Editing a minibinder against a fish CARD protein

The target is a CARD domain-containing protein from the fish group Percomorphaceae, and the sequence may represent just one domain of it.

Target sequence: ESLLSSVRTQFVKDVSEPVLNQLLDKILQQVVINQEEMVSARGKTRADRARVVIDMVRRKGTEASSVLIDGLCQLDPHLSRTLNLMCSRDVAQ

Starting binder, 66 residues: SFAGLSDEEFRREVERIIREFKAASRKERYAVRRKASSLLRAIREESKDPGLEQEASDALVAAFNQ

Predicted complex (target, then binder):
Amino acid sequence: ESLLSSVRTQFVKDVSEPVLNQLLDKILQQVVINQEEMVSARGKTRADRARVVIDMVRRKGTEASSVLIDGLCQLDPHLSRTLNLMCSRDVAQ
Amino acid sequence: SFAGLSDEEFRREVERIIREFKAASRKERYAVRRKASSLLRAIREESKDPGLEQEASDALVAAFNQ
Repeated sequence: ESLLSSVRTQFVKDVSEPVLNQLLDKILQQVVINQEEMVSARGKTRADRARVVIDMVRRKGTEASSVLIDGLCQLDPHLSRTLNLMCSRDVAQ
Repeated sequence: SFAGLSDEEFRREVERIIREFKAASRKERYAVRRKASSLLRAIREESKDPGLEQEASDALVAAFNQ
């Protein structure tokens, strides 16, 4: 199973609204989601938005999941460590 | 750099990026996604076809989510 499914509950519980919104911007910018998916997700409360984001990205596959993980590593290193995510450094951004 | 392209050229670039993504290694795919983002920005700013950005975005998202 994917790494994102194993961390889903804690991600939903712990991700802050500002970080979640920045993650949405990142996955839109990286063409993981389209504008319709972005609008739908932004219309939800924080916890539901987090659920939609992680489930939607997980269903899109391993590469999409890596984009989300890298974004979280950049935006909230503490949460990433808590979730035991191994952050990639080969994308020099 | 995608500045100055016609709408037909934008469509060809979308197709090229999709082929590039399919041929790319895992490390290379991140850079291809950034190139796609740049293309979509250029389309938004310069295209004469108001539906082209949505069309291109949908095609790219679908291709990248395999």

The site centers on the target's V31 to N34 loop and nearby helical residues, including Q29, Q30, K60, E63 and V67. The binder meets it with its second and third helices. Every structure and outcome here is computed, and none has been confirmed by experiment. Each variant is compared with the baseline, the best design up to that point, and only improvements are carried forward.

Binder S37, in helix 2, rests against target Q29 and hydrogen bonds to its backbone. Would one expect S37->Q to bind less well? Yes, weaker binding is expected. Glutamine still touches target Q29 but hydrogen bonds to Q30 instead, suggesting that the short serine better suits the nearby backbone.

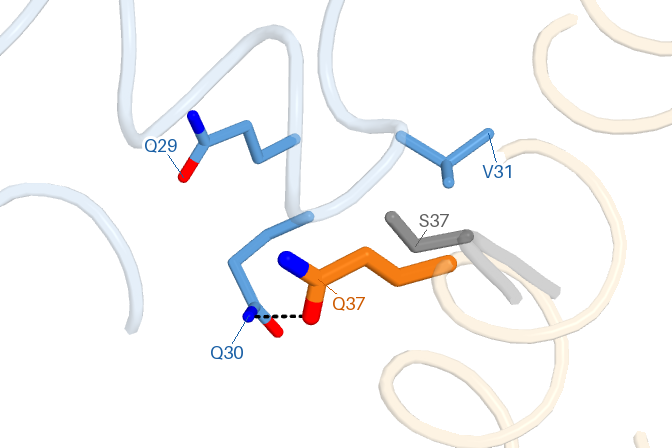
S37->Q, with the old side chain in gray, the new one in orange, and target Q29, Q30 and V31 in blue. Each close-up shows one of several predicted models, with close polar atoms joined by dashes; some don't hold up in repeat predictions, and the text doesn't count them.

In helix 3, binder N65 leans on target K60. Is it true that N65->Q binds more poorly? No, predicted binding is comparable, and the baseline stays. Glutamine keeps the same contact, so a slightly longer amide seems to offer nothing new.

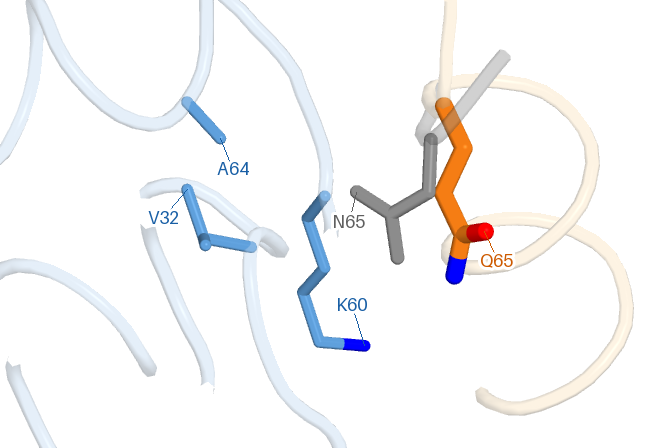
N65->Q beside target V32, K60 and A64.

Binder F64, also in helix 3, lies against target V31. Does binding survive F64->V intact? No, it is predicted to weaken sharply. The variant cannot be placed reliably on the target, perhaps because valine is too small to replace the ring's hydrophobic surface.

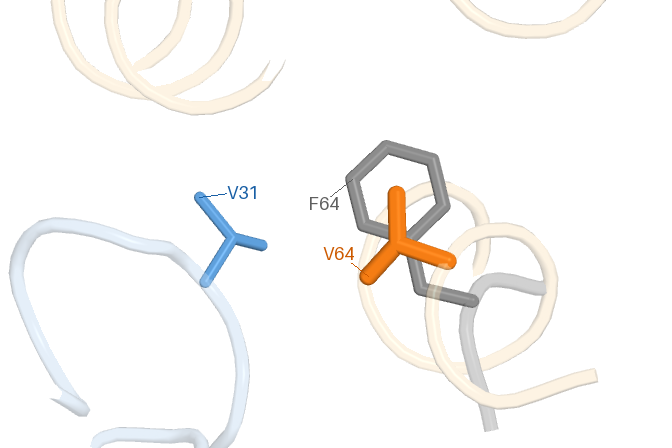
F64->V beside target V31.

From helix 3, binder V61 touches target V31, V32, I33 and N34. Is V61->T predicted to bind more strongly? No, it appears weaker, and its position on the target is uncertain. Threonine is close to valine in shape, so the likely cost is a hydroxyl in a snug spot that favors a methyl group.

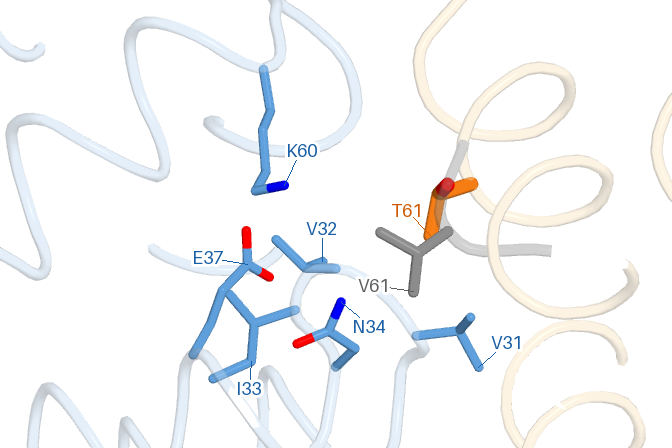
V61->T with target V31 to N34, E37 and K60.

Binder D58, in helix 3, hydrogen bonds to target N34. What does D58->L do to the strength of the complex? It weakens it, according to the prediction. Leucine cannot make that bond and only grazes target N34. A new hydrogen bond from binder Q54 to target E36 apparently fails to compensate.

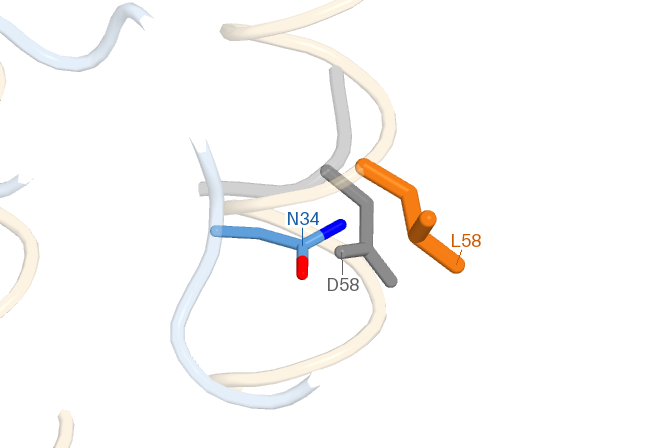
D58->L beside target N34.

Next door, binder S57 hardly reaches target N34. Is poorer binding expected from S57->H? No, much stronger binding is predicted, and this variant becomes the baseline. Histidine settles against target L28 and N34 and hydrogen bonds to the backbone of I33. Filling that space with a polar ring seems to outweigh the loss of a salt bridge between binder R29 and target E63.

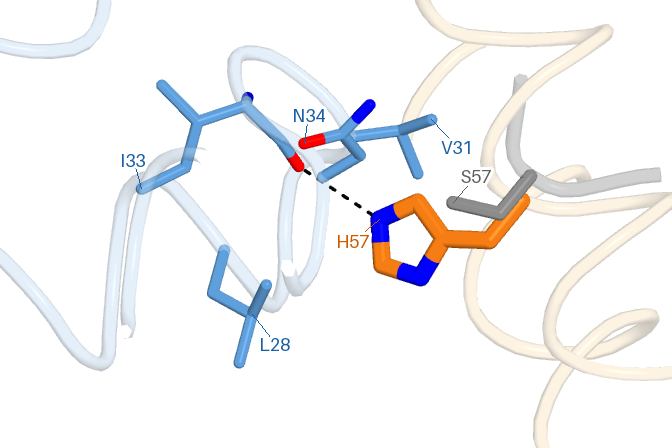
S57->H with target L28, V31, I33 and N34.

In this baseline, binder D58 still hydrogen bonds to target N34. Is it fair to suspect that D58->T binds more poorly? Yes, predicted binding falls steeply. Threonine makes only glancing contact with target N34, so polarity alone seems insufficient without aspartate's reach or charge.

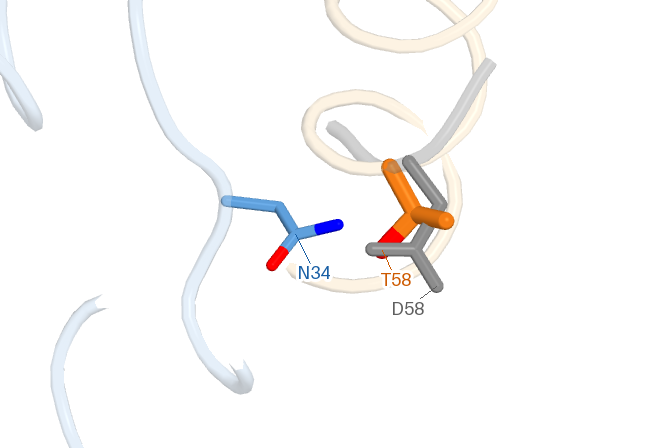
D58->T beside target N34.

Binder V61 remains nestled against the target's V31 to N34 loop. Does binding come through V61->I unharmed? No, it is predicted to be far weaker, and no dependable arrangement of the complex emerges. Isoleucine adds just one carbon, which hints at very little spare room.

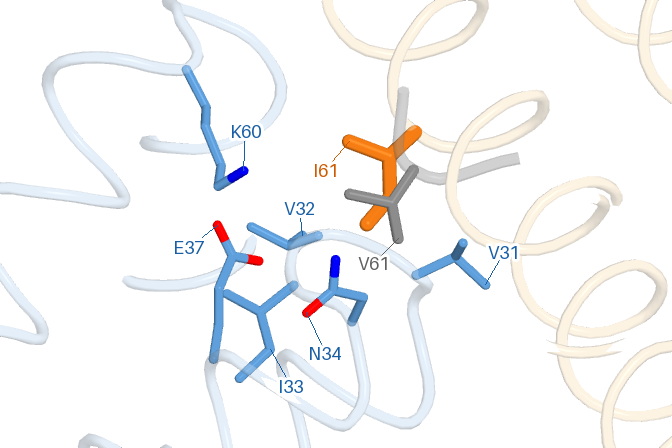
V61->I with target V31 to N34, E37 and K60.

Binder R26, in helix 2, only brushes target T62 and E63. Is R26->K predicted to bind more strongly? Yes, it appears to, and the edit joins the baseline. Lysine keeps the positive charge and touches the same residues just as lightly, so the contacts do not explain the gain.

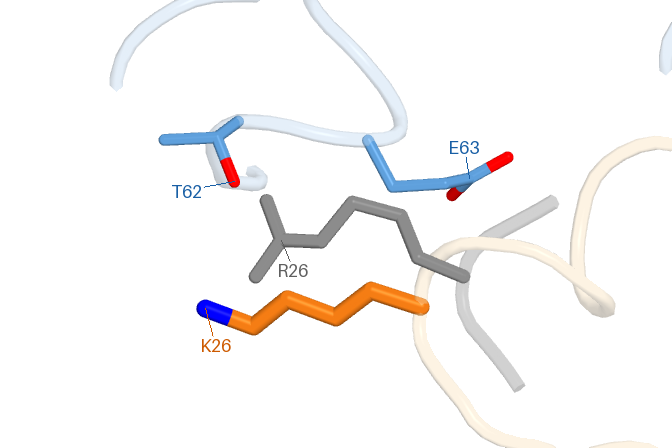
R26->K beside target T62 and E63.

Binder F64 still covers target V31. What does F64->R do to the complex? It greatly weakens predicted binding. Arginine forms a salt bridge with target E63 and touches A64, while other contacts rearrange and binder R33 loses a hydrogen bond to the backbone of target V31. A charge pair seems a poor trade for the ring's packing.

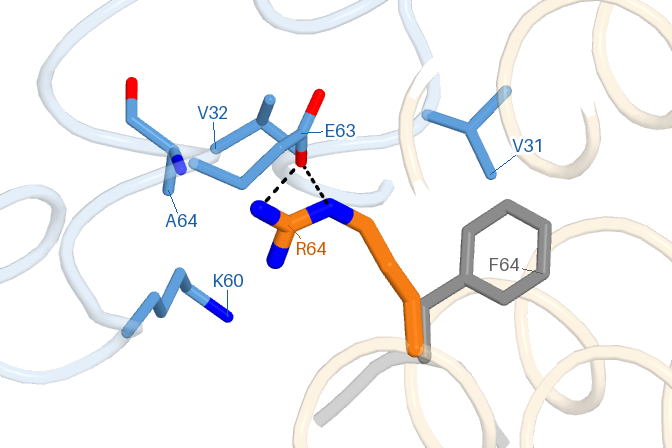
F64->R with target V31, V32, K60, E63 and A64.

Would one expect weaker binding from F64->M, which swaps the binder's ring on target V31 for a flexible hydrophobic chain? Yes, weaker binding is expected. Methionine keeps the contact, and the penalty is milder than for valine or arginine. Hydrophobic bulk probably helps, with a broad, rigid ring fitting best.

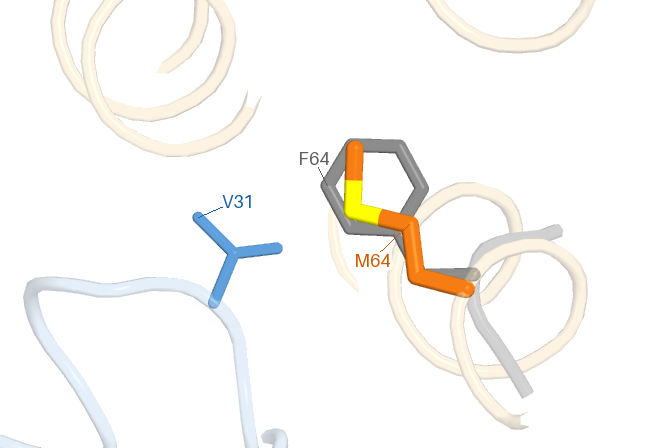
F64->M beside target V31.

V61->R puts a long, charged side chain where the binder's valine meets target V31 to N34. Is it true that this variant binds more poorly? Yes, in the prediction it does. Arginine hydrogen bonds to the backbone of target V31 and pairs with E63, but the binder shifts. Despite added helix 2 contacts, binder H57 leaves target L28 and binder R33 loses its bond to target V31, probably the price of making room.

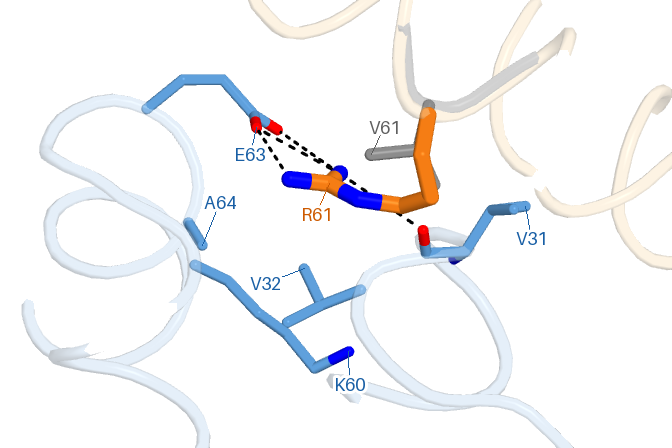
V61->R near target V31, V32 and E63, with the old binder laid onto the new pose.

Binder N65 sits against target K60. Does binding survive N65->W intact? No, modelled binding weakens. Tryptophan instead touches target V32, E63 and A64 and hydrogen bonds to the backbone of V31. Binder R33 loses its own hold on target V31 and E63, so the large ring may be displacing useful interactions.

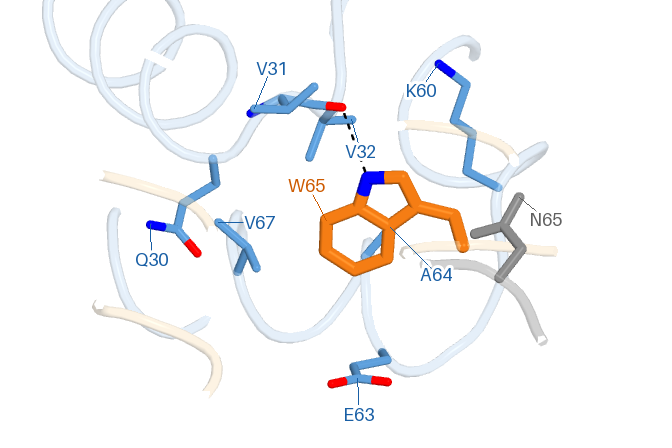
N65->W near target V31, V32, K60, E63 and A64, with the old binder laid onto the new pose.

Binder R41, in helix 2, has no consistent contact with the target. Is R41->D predicted to bind more strongly? No, it is predicted to bind more weakly. Aspartate finds no steady partner either, so contacts offer no explanation, though charge reversal could affect longer-range attraction or helix stability.

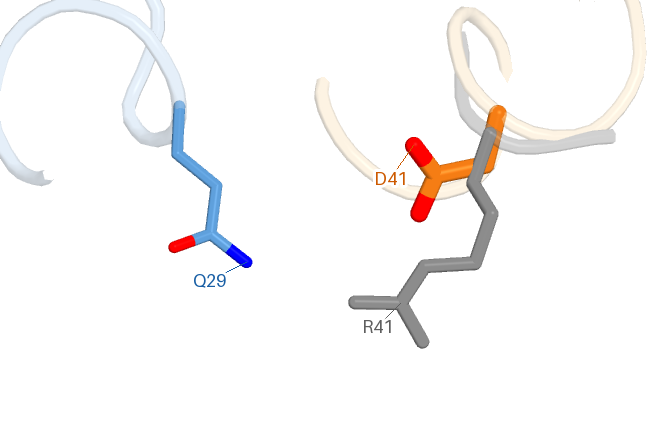
R41->D with target Q29.

Binder H57 touches target L28 and N34 and bonds to the backbone of I33. What does H57->S do to the strength of the complex? It is predicted to weaken it greatly. Serine merely skims target N34 and Q35, supporting the idea that the histidine anchors this end of the loop.

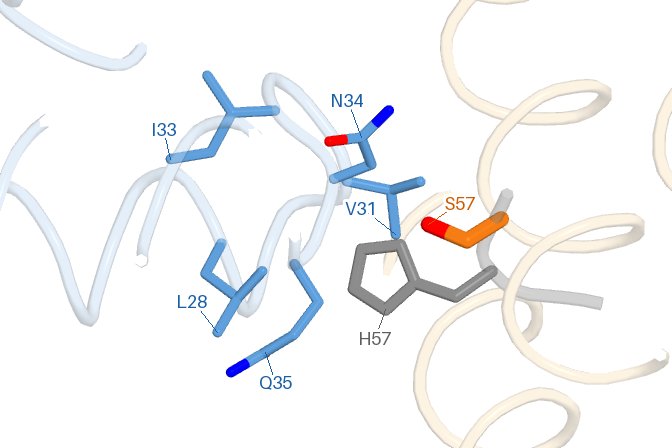
H57->S with target L28, I33, N34 and Q35.

Is poorer binding expected from F64->D, which replaces the binder's ring on target V31 with a short acid? Yes, far poorer binding is expected, and the binder's placement becomes uncertain. Aspartate likely both removes hydrophobic packing and puts a charge beside a nonpolar side chain.

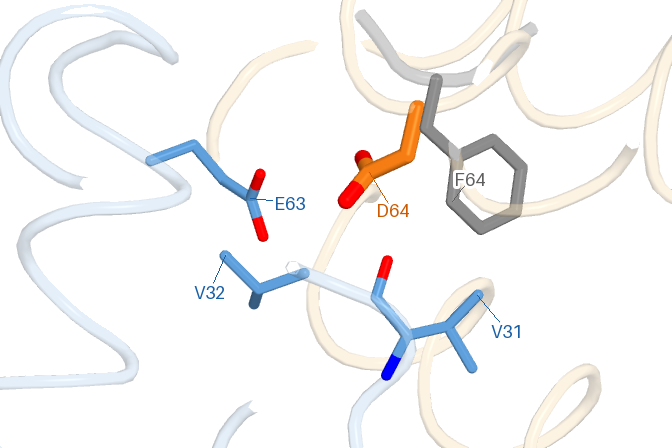
F64->D near target V31, V32 and E63, with the variant laid onto the earlier design's pose.

In the current baseline, binder D58 touches target N34 only lightly. Is it fair to suspect that D58->N binds less well? Yes, computed binding drops. Asparagine does hydrogen bond to target N34, so that contact cannot account for the loss. Aspartate's negative charge may matter, since leucine and threonine lack it too.

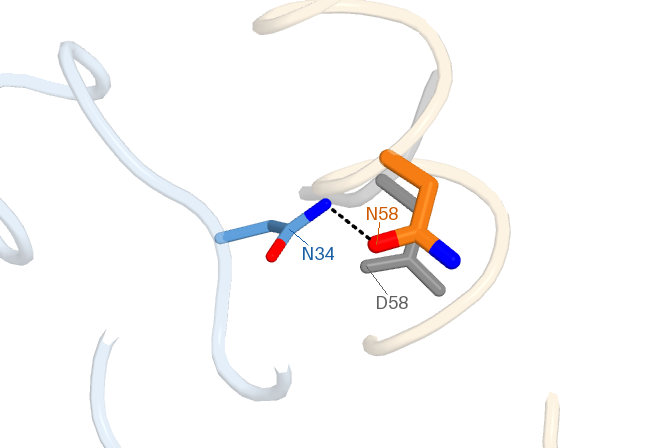
D58->N beside target N34.

Binder Y30, in helix 2, now rests on target V67. Does binding hold up under Y30->R? Yes, it is predicted to improve, and the edit is carried forward. Arginine keeps that contact and adds a hydrogen bond to target S66 and a salt bridge with D70. Its long stem seems to supply the packing while its charged tip reaches polar partners.

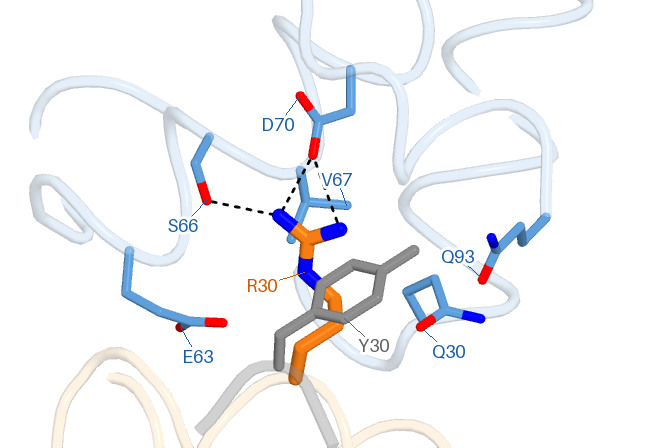
Y30->R with target Q30, E63, S66, V67 and D70.

Binder A36, in helix 2, just grazes target V31. Is A36->R predicted to bind more strongly? No, it appears far weaker, with no trustworthy placement on the target. Arginine probably crowds the space that alanine leaves for target V31.

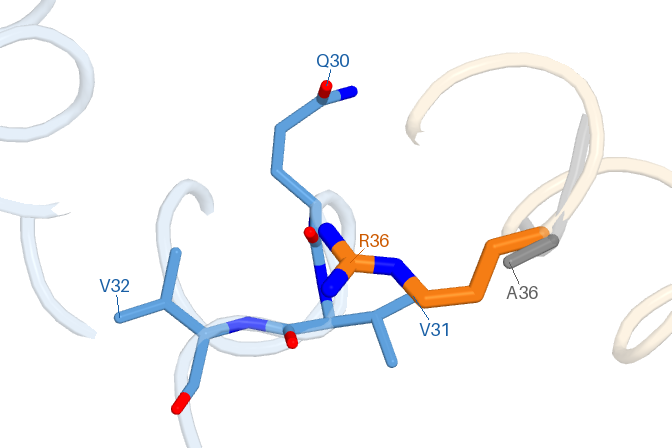
A36->R near target Q30, V31 and V32, with the variant laid onto the earlier design's pose.

The best design combines S57->H, R26->K and Y30->R. It is predicted to bind far better than the starting binder, and its interface is modelled with confidence.

Final sequence: SFAGLSDEEFRREVERIIREFKAASKKERRAVRRKASSLLRAIREESKDPGLEQEAHDALVAAFNQ

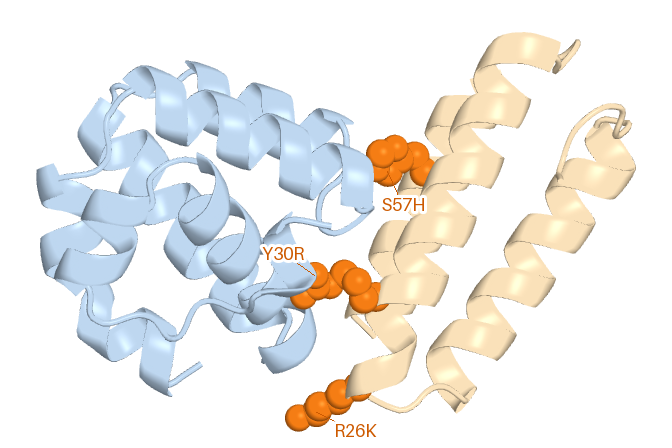
The whole final complex, with the target in pale blue, the binder in pale orange, and side chains that differ from the start as orange spheres.

The predictions favor a close fit around the target's V31 to N34 loop. On the binder, that means aromatic F64 against target V31, compact and nonpolar V61 along the loop, and small A36 leaving room. Binder H57 supplies both packing and a bond to the target's backbone, while D58, beside target N34, fares better than every neutral replacement tried.

Along the binder's helix 2, the predictions favor short, polar S37 at the backbone of target Q29, and positive side chains elsewhere. Binder R30 pairs with target D70, and in the final model binder K26 hydrogen bonds to target T62, while the unedited binder R33 links target V31 and E63. The predictions argue against an acid at binder position 41, a smaller or charged side chain at 64, and bulky replacements at 36, 61 or 65, even when these bring new contacts of their own.